Biochemist: The target is a GntR C-terminal domain-containing protein, with this sequence: MFNEQVRAILGARALLDDNDPRIESKWEELTEILSRDENLTLGFIQVCTKTELMFLSEVFEEIAYNLQSKRYIELLYSLDKRYPDLDLKRHIEVAESYMD

The starting design is a 94-residue minibinder: MRSEEELREEALRRIREMPREDRILIKSQLKGIVRKKAGEEAVKLLDTFIAAKGKPSEIEYFREILEEAGVDEEDIELYLAFLEYVIEFAAKEQ

How does it sit on the target?

Structural biologist: Every structure and binding verdict here comes from computation, not experiment. The binder's second helix makes most of the contacts. Its Ile24 and Leu25 lie against a patch formed by the target's Trp27, Glu58, Arg90, His91 and Val94. Its Arg20, Lys27, Lys31 and Arg35 form salt bridges along an acidic stretch made of the target's Asp18, Glu58, Glu61 and Glu62. The third helix meets target Glu24, Trp27 and Tyr65, and the fifth reaches a target loop at Asn19.

Biochemist: With that design as the current lead, what does Ala52Val do in the binder?

Structural biologist: It ranks worse and is dropped. Ala52 sits in a binder loop and only grazes target Pro21. The valine mutant cannot be placed reliably, so the idea that a branched side chain crowds this spot remains an inference.

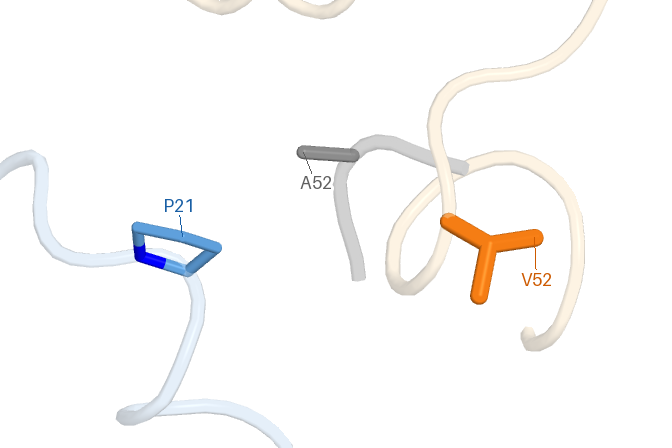
Ala52Val is overlaid on the earlier pose near target Pro21, with the old side chain gray, the new one orange and the target's residues blue. Throughout, dashed lines are the polar contacts of just the one model drawn; the text follows the consensus of the predictions, so the two can differ.

Biochemist: What about Lys27Val with Lys31Thr?

Structural biologist: Predicted affinity decreases sharply. Binder Lys27 lies against target Trp27, hydrogen bonds to the backbone of Glu58 and pairs with Glu61, while binder Lys31 pairs with target Glu62. The mutant has no dependable pose. Removing two positive charges from an acidic surface is a likely cause, though their shares cannot be separated.

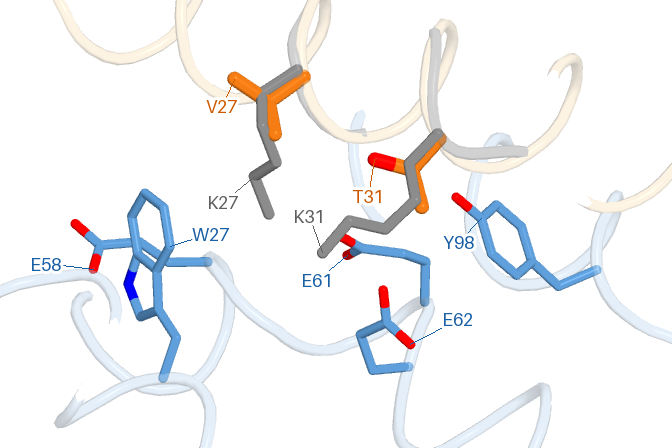
Lys27Val and Lys31Thr are overlaid on the earlier pose with target Trp27, Glu58, Glu61 and Glu62.

Biochemist: How do Leu25Met and Glu40Val fare together?

Structural biologist: They rank far worse. Leu25 rests against target Arg90, His91 and Val94, and Glu40, on the third helix, hydrogen bonds to target Tyr65. Valine cannot make that side-chain bond, and flexible methionine may fit less snugly, but the mutant's placement is too uncertain to tell.

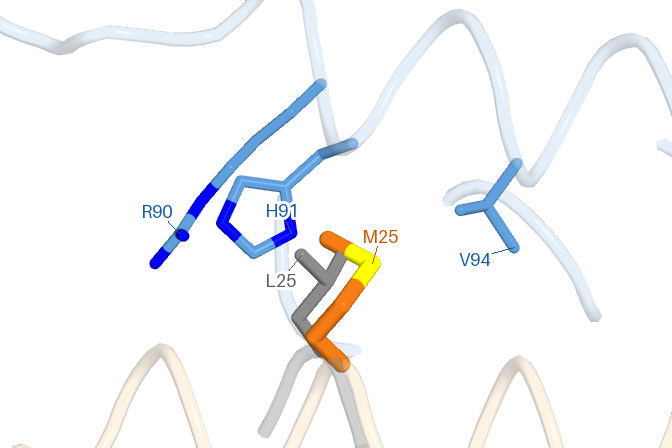
Leu25Met is shown with target Arg90, His91 and Val94.

Biochemist: And Ile50Val?

Structural biologist: It is predicted to be harmless, with no real gain, so isoleucine stays. Both side chains reach from the third helix to target Glu24 and Trp27, which suggests that the extra carbon of isoleucine adds little.

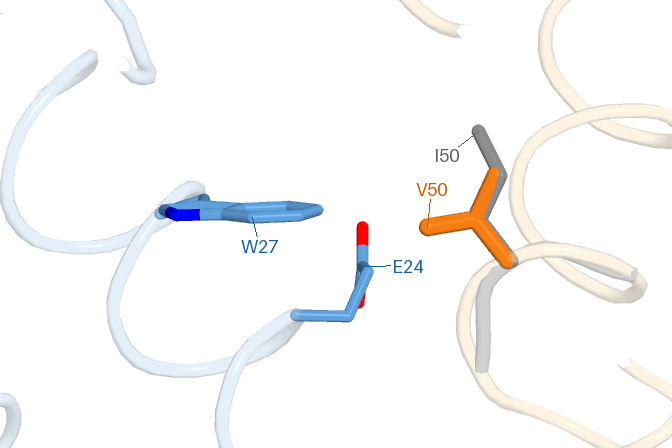
Ile50Val appears beside target Glu24 and Trp27.

Biochemist: What happens with Arg20Lys and Ala51Ser?

Structural biologist: The modelled interaction gets much weaker. Arg20 forms salt bridges with target Asp18 and Glu58, despite lying near the positive Arg13, and binder Ala51 rests on target Glu24. No trustworthy pose emerges for the mutant. Lysine may span the two acids less well, or serine's hydroxyl may be costly to bury.

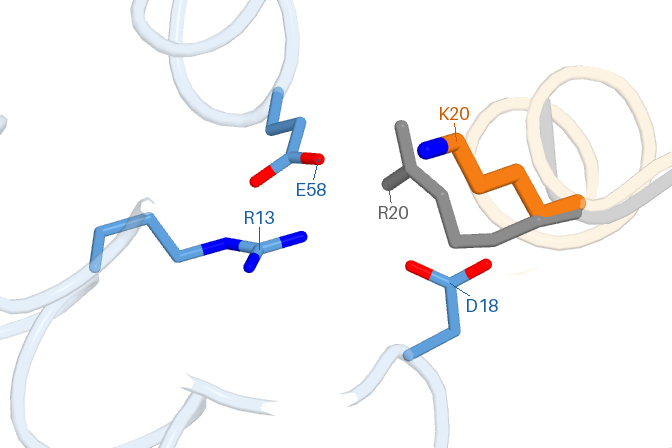
Arg20Lys is overlaid on the earlier pose among target Arg13, Asp18 and Glu58.

Biochemist: And Gln29Asn with Lys31Thr?

Structural biologist: That pair is predicted to be very harmful, and it leaves the binding position uncertain. Gln29, on the second helix, only brushes target Val94, whereas Lys31 has its salt bridge to target Glu62. The lysine is the likelier loss, but Lys31Thr never appears alone.

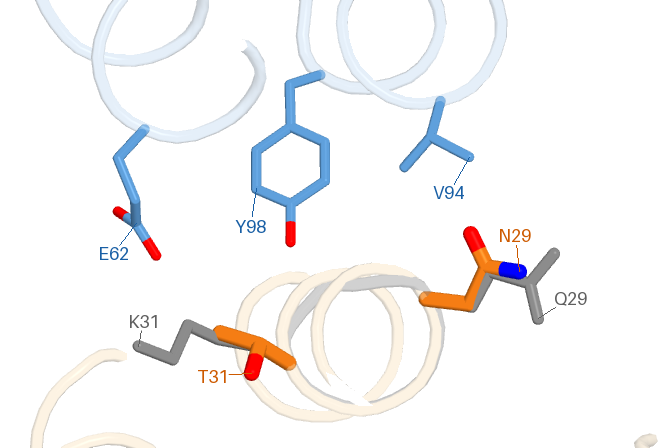
Gln29Asn and Lys31Thr are overlaid on the earlier pose with target Glu62, Val94 and Tyr98.

Biochemist: What does Lys27Tyr do by itself?

Structural biologist: It ranks far worse, with no reliable pose, and here the effect belongs to one position. Lysine offers a slender hydrocarbon stretch to target Trp27 and a charged tip to target Glu61 and the Glu58 backbone. A bulky, neutral ring presumably cannot do both jobs.

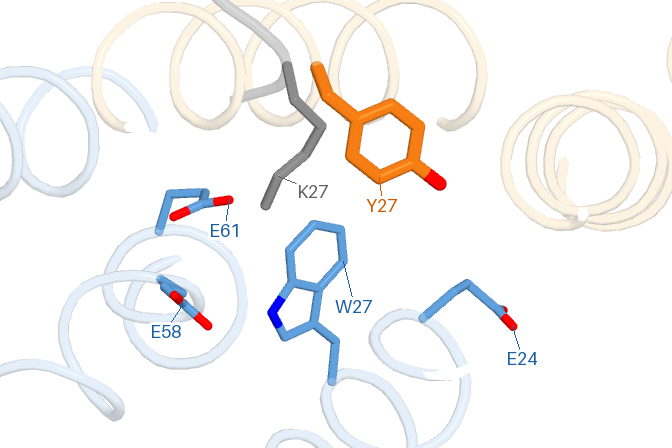
Lys27Tyr is shown with target Glu24, Trp27, Glu58 and Glu61.

Biochemist: How about Lys27Asn with Gln29Val?

Structural biologist: Predicted affinity decreases steeply, and the starting design remains the current lead. The mutant's contacts cannot be read with confidence. Asparagine, like valine and tyrosine, lacks the charge that pairs with target Glu61, which fits all three results, although the change beside target Val94 may contribute.

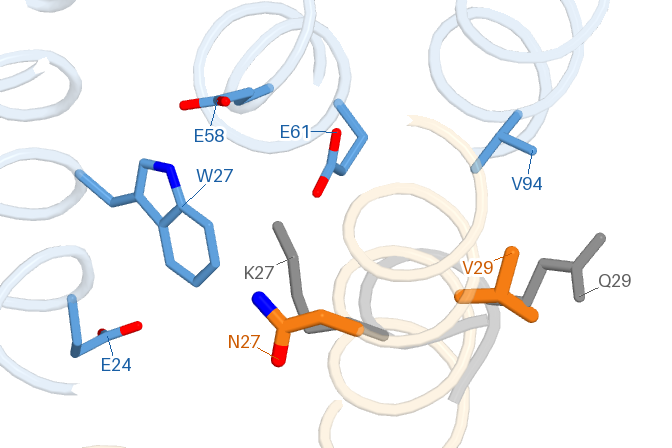
Lys27Asn and Gln29Val appear with target Trp27, Glu58, Glu61 and Val94.

Biochemist: What about Ile24Ala with Lys31Arg?

Structural biologist: This mutant ranks far worse and has no convincing placement. Ile24 nestles against target Trp27, Glu58 and His91, where alanine would probably leave a gap. Arginine keeps the charge facing target Glu62, but its different shape could also matter.

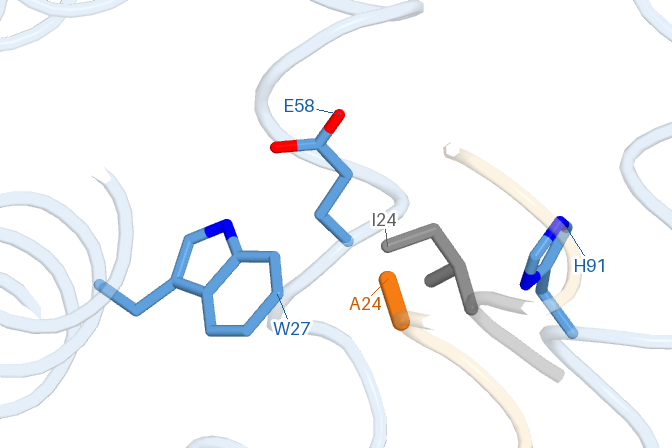
Ile24Ala is shown against target Trp27, Glu58 and His91.

Biochemist: And Arg20His with Glu93Phe?

Structural biologist: The modelled interaction gets much stronger, and this becomes the current lead. His20 gives up arginine's salt bridges but still touches target Asp18, and it hydrogen bonds to target Glu58 and Arg13, previously a like-charged neighbor. On the fifth helix, Glu93 has no steady contact, whereas Phe93 lies across the target loop of Asp17, Asn19, Asp20 and Pro21. Binder Ala90 also comes to rest on target Pro21. Relieved repulsion and new packing are both plausible causes, and neither change can take the credit alone.

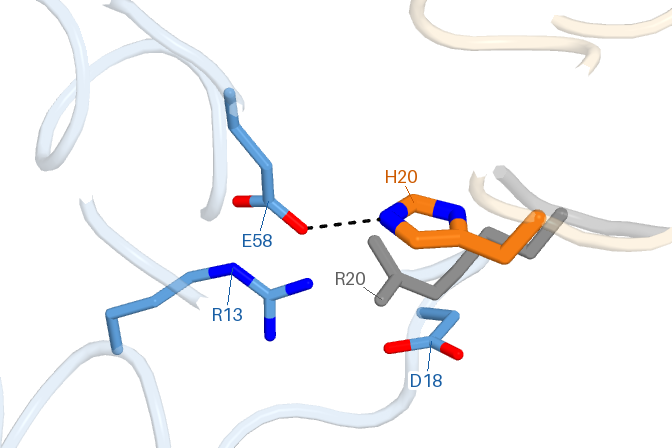
Arg20His is shown among target Arg13, Asp18 and Glu58.

Biochemist: On that background, what do Asp22Pro and Tyr85Lys do?

Structural biologist: They are predicted to be harmless, but the ranking barely moves and neither is kept. Asp22 loses its salt bridge to target Arg90, and Tyr85 its hydrogen bond and packing with target Asn19. Neither replacement makes a lasting contact. New hydrogen bonds, from binder Glu21 to target His91 and from binder Arg23 to target Asn19, may compensate.

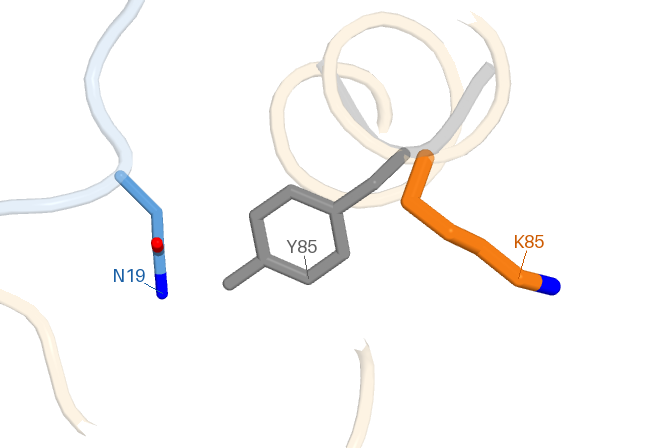
Tyr85Lys appears beside target Asn19.

Biochemist: How do His20Tyr and Ser28His compare with the current lead?

Structural biologist: They rank far worse. Tyr20 keeps the hydrogen bond to target Arg13 but only leans on Glu58. On the second helix, His28 retains serine's bonds to target Glu61 and Tyr98 and adds one to the Glu58 backbone, yet binder Lys27 loses its salt bridge to target Glu61. The larger side chains may disturb a closely fitted polar network.

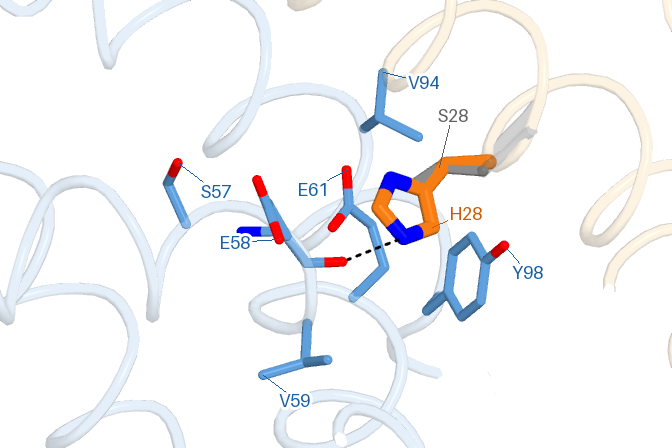
Ser28His is shown with target residues including Glu58, Glu61 and Tyr98.

Biochemist: What about Asp47Lys with Ala52Gly?

Structural biologist: Predicted affinity increases, and both changes join the current lead. Asp47, on the third helix, puts a negative charge near target Glu24, while Lys47 forms salt bridges with target Glu28 and Glu62. Binder Lys31 also gains a bridge to target Glu61 and packing against Glu62. Ala52, which by now rests on target Pro21, gives way to a glycine that hardly reaches it. Charge reversal is the more obvious explanation, though it is not isolated.

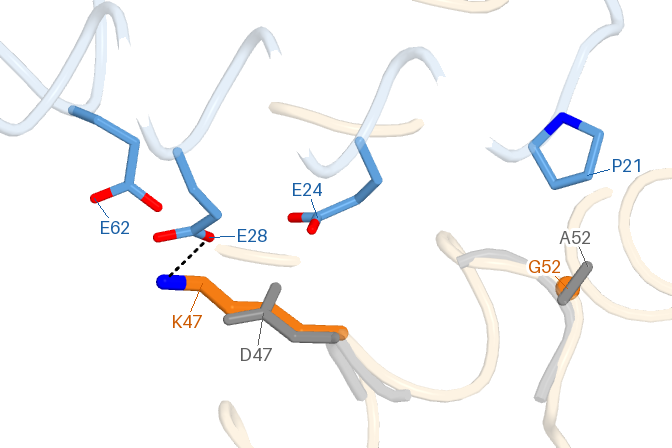
Asp47Lys and Ala52Gly appear with target Pro21, Glu24, Glu28 and Glu62.

Biochemist: And Leu25Asp with Ala51Trp?

Structural biologist: Together they are predicted to be very harmful, and the complex cannot be modelled with confidence. Aspartate puts a short, charged group where leucine lies against target Arg90 and His91. Tryptophan puts a large ring where a methyl group meets target Glu24. Either could spoil the fit.

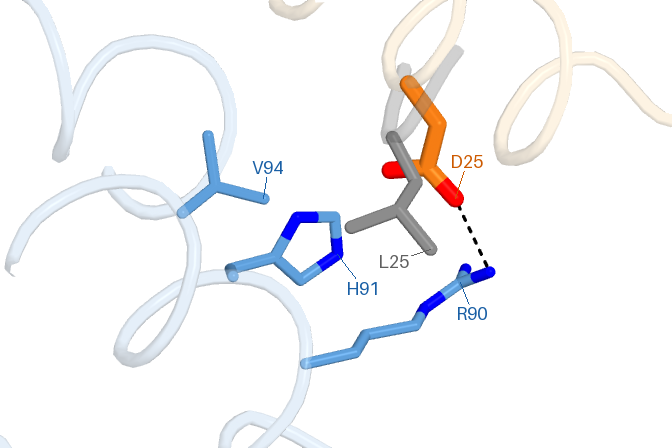
Leu25Asp is shown with target Arg90, His91 and Val94.

Biochemist: What does Phe89Glu do?

Structural biologist: It is predicted to be helpful and is carried forward. On the fifth helix, Phe89 simply rests against target Asn19, whereas glutamate keeps that contact and adds a hydrogen bond. A polar partner seems to suit the asparagine's amide, and the gain comes even though binder Ile50 loses its packing with target Glu24 and Trp27.

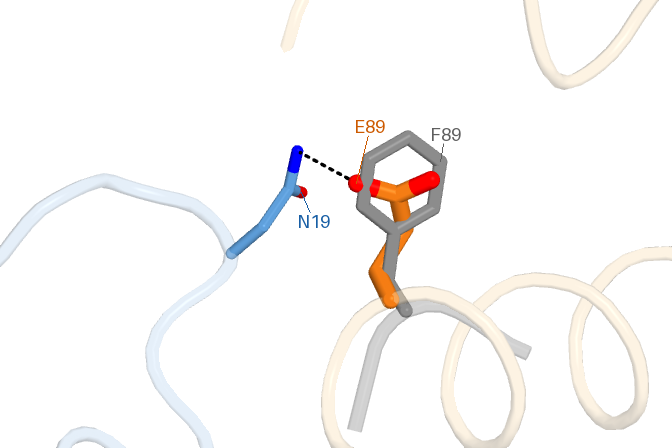
Phe89Glu appears next to target Asn19.

Biochemist: How about Glu21Gln?

Structural biologist: Predicted affinity is essentially unchanged, so glutamate stays. Either residue makes a backbone hydrogen bond from the second helix to target His91, which may be why the side chain's charge matters little.

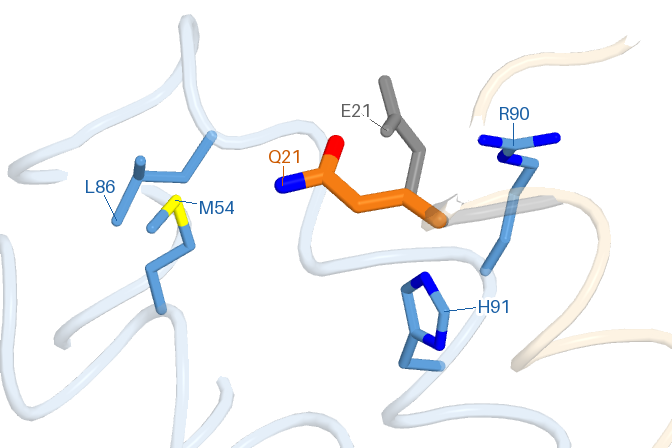
Glu21Gln is shown with target Met54, Leu86, Arg90 and His91.

Biochemist: And if Glu21Gln comes with Lys47Arg?

Structural biologist: That mutant ranks about the same, and the current lead stands. Gln21 adds another hydrogen bond to target His91, while Arg47 keeps the salt bridge to target Glu62 but loses the one to Glu28. Since Glu21Gln alone is neutral, either positive residue seems acceptable at position 47.

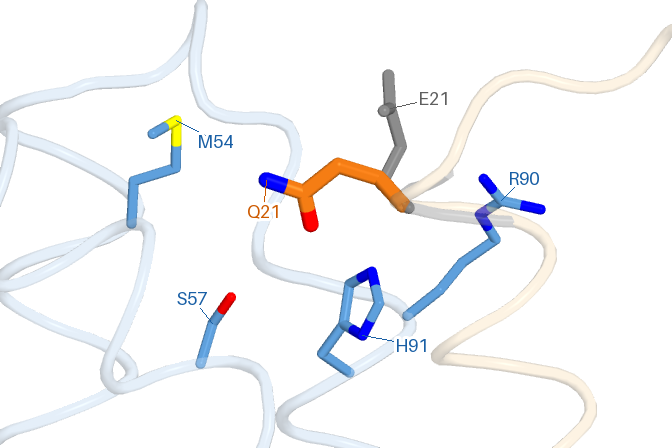
Glu21Gln is shown with target Met54, Ser57, Arg90 and His91.

Biochemist: What about Leu25Ala with Arg35Lys?

Structural biologist: The modelled interaction gets weaker. Ala25 only skims target Arg90 and His91 and no longer reaches Val94. Lys35 lies against target Tyr65 and Tyr98 but lacks arginine's salt bridge to Glu62. Binder Glu21 also loses its backbone bond to target His91, and binder Lys31 its packing on target Glu62. Both shortened side chains may loosen the second helix's fit.

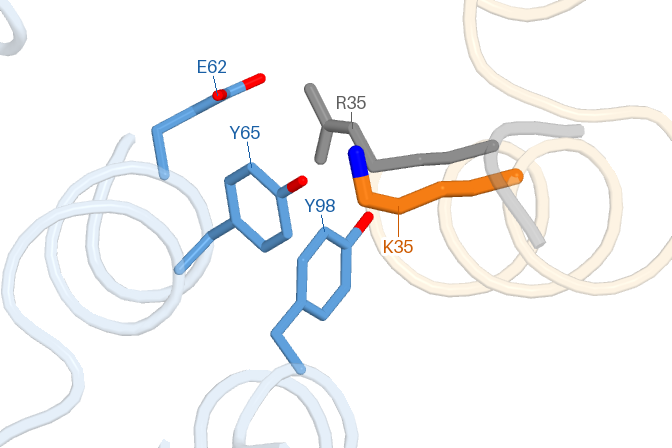
Arg35Lys appears with target Glu62, Tyr65 and Tyr98.

Biochemist: Which design is best overall?

Structural biologist: The one carrying Arg20His, Asp47Lys, Ala52Gly, Phe89Glu and Glu93Phe. It ranks far better than the start, and its interface is predicted with confidence. Its sequence is: MRSEEELREEALRRIREMPHEDRILIKSQLKGIVRKKAGEEAVKLLKTFIAGKGKPSEIEYFREILEEAGVDEEDIELYLAFLEYVIEEAAKFQ

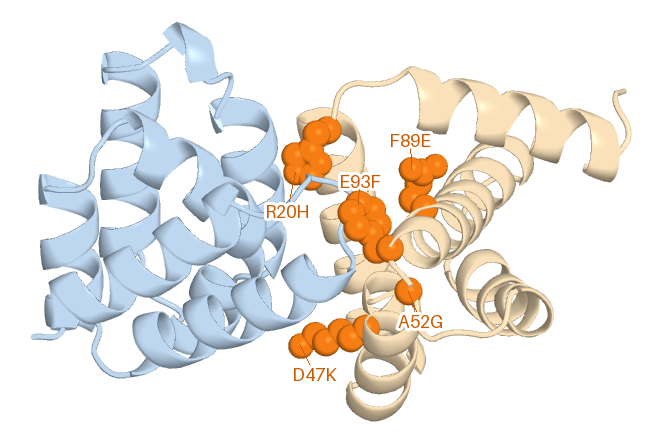
The whole complex shows the target in pale blue and the binder in pale orange, with side chains that differ from the start as orange spheres.

Biochemist: So what does this target want from a binder?

Structural biologist: The predictions favor a second helix that combines hydrophobic packing with positive charge. Binder Ile24 and Leu25 cover the patch around target Trp27, His91 and Val94, while binder Lys27, Lys31 and Arg35 pair with target Glu61 and Glu62. Lys27 has the clearest support, since replacing it alone is predicted to be very harmful. Lysine or arginine at binder position 47 extends that charge matching.

Toward the edge, they favor histidine at binder position 20, bonding to target Arg13 and Glu58, a hydrogen-bonding glutamate at 89 beside target Asn19, and an aromatic ring at 93 across the same target loop. Of those, only Glu89 is supported by a single change.

They disfavor removing the central lysines, shrinking Ile24 or Leu25, facing the target's glutamates with an acid at 47, and adding bulk at binder positions 28, 51 or 52, though most of those warnings rest on paired changes. Binder positions 21, 22, 50 and 85 appear more forgiving, at least for the replacements considered here.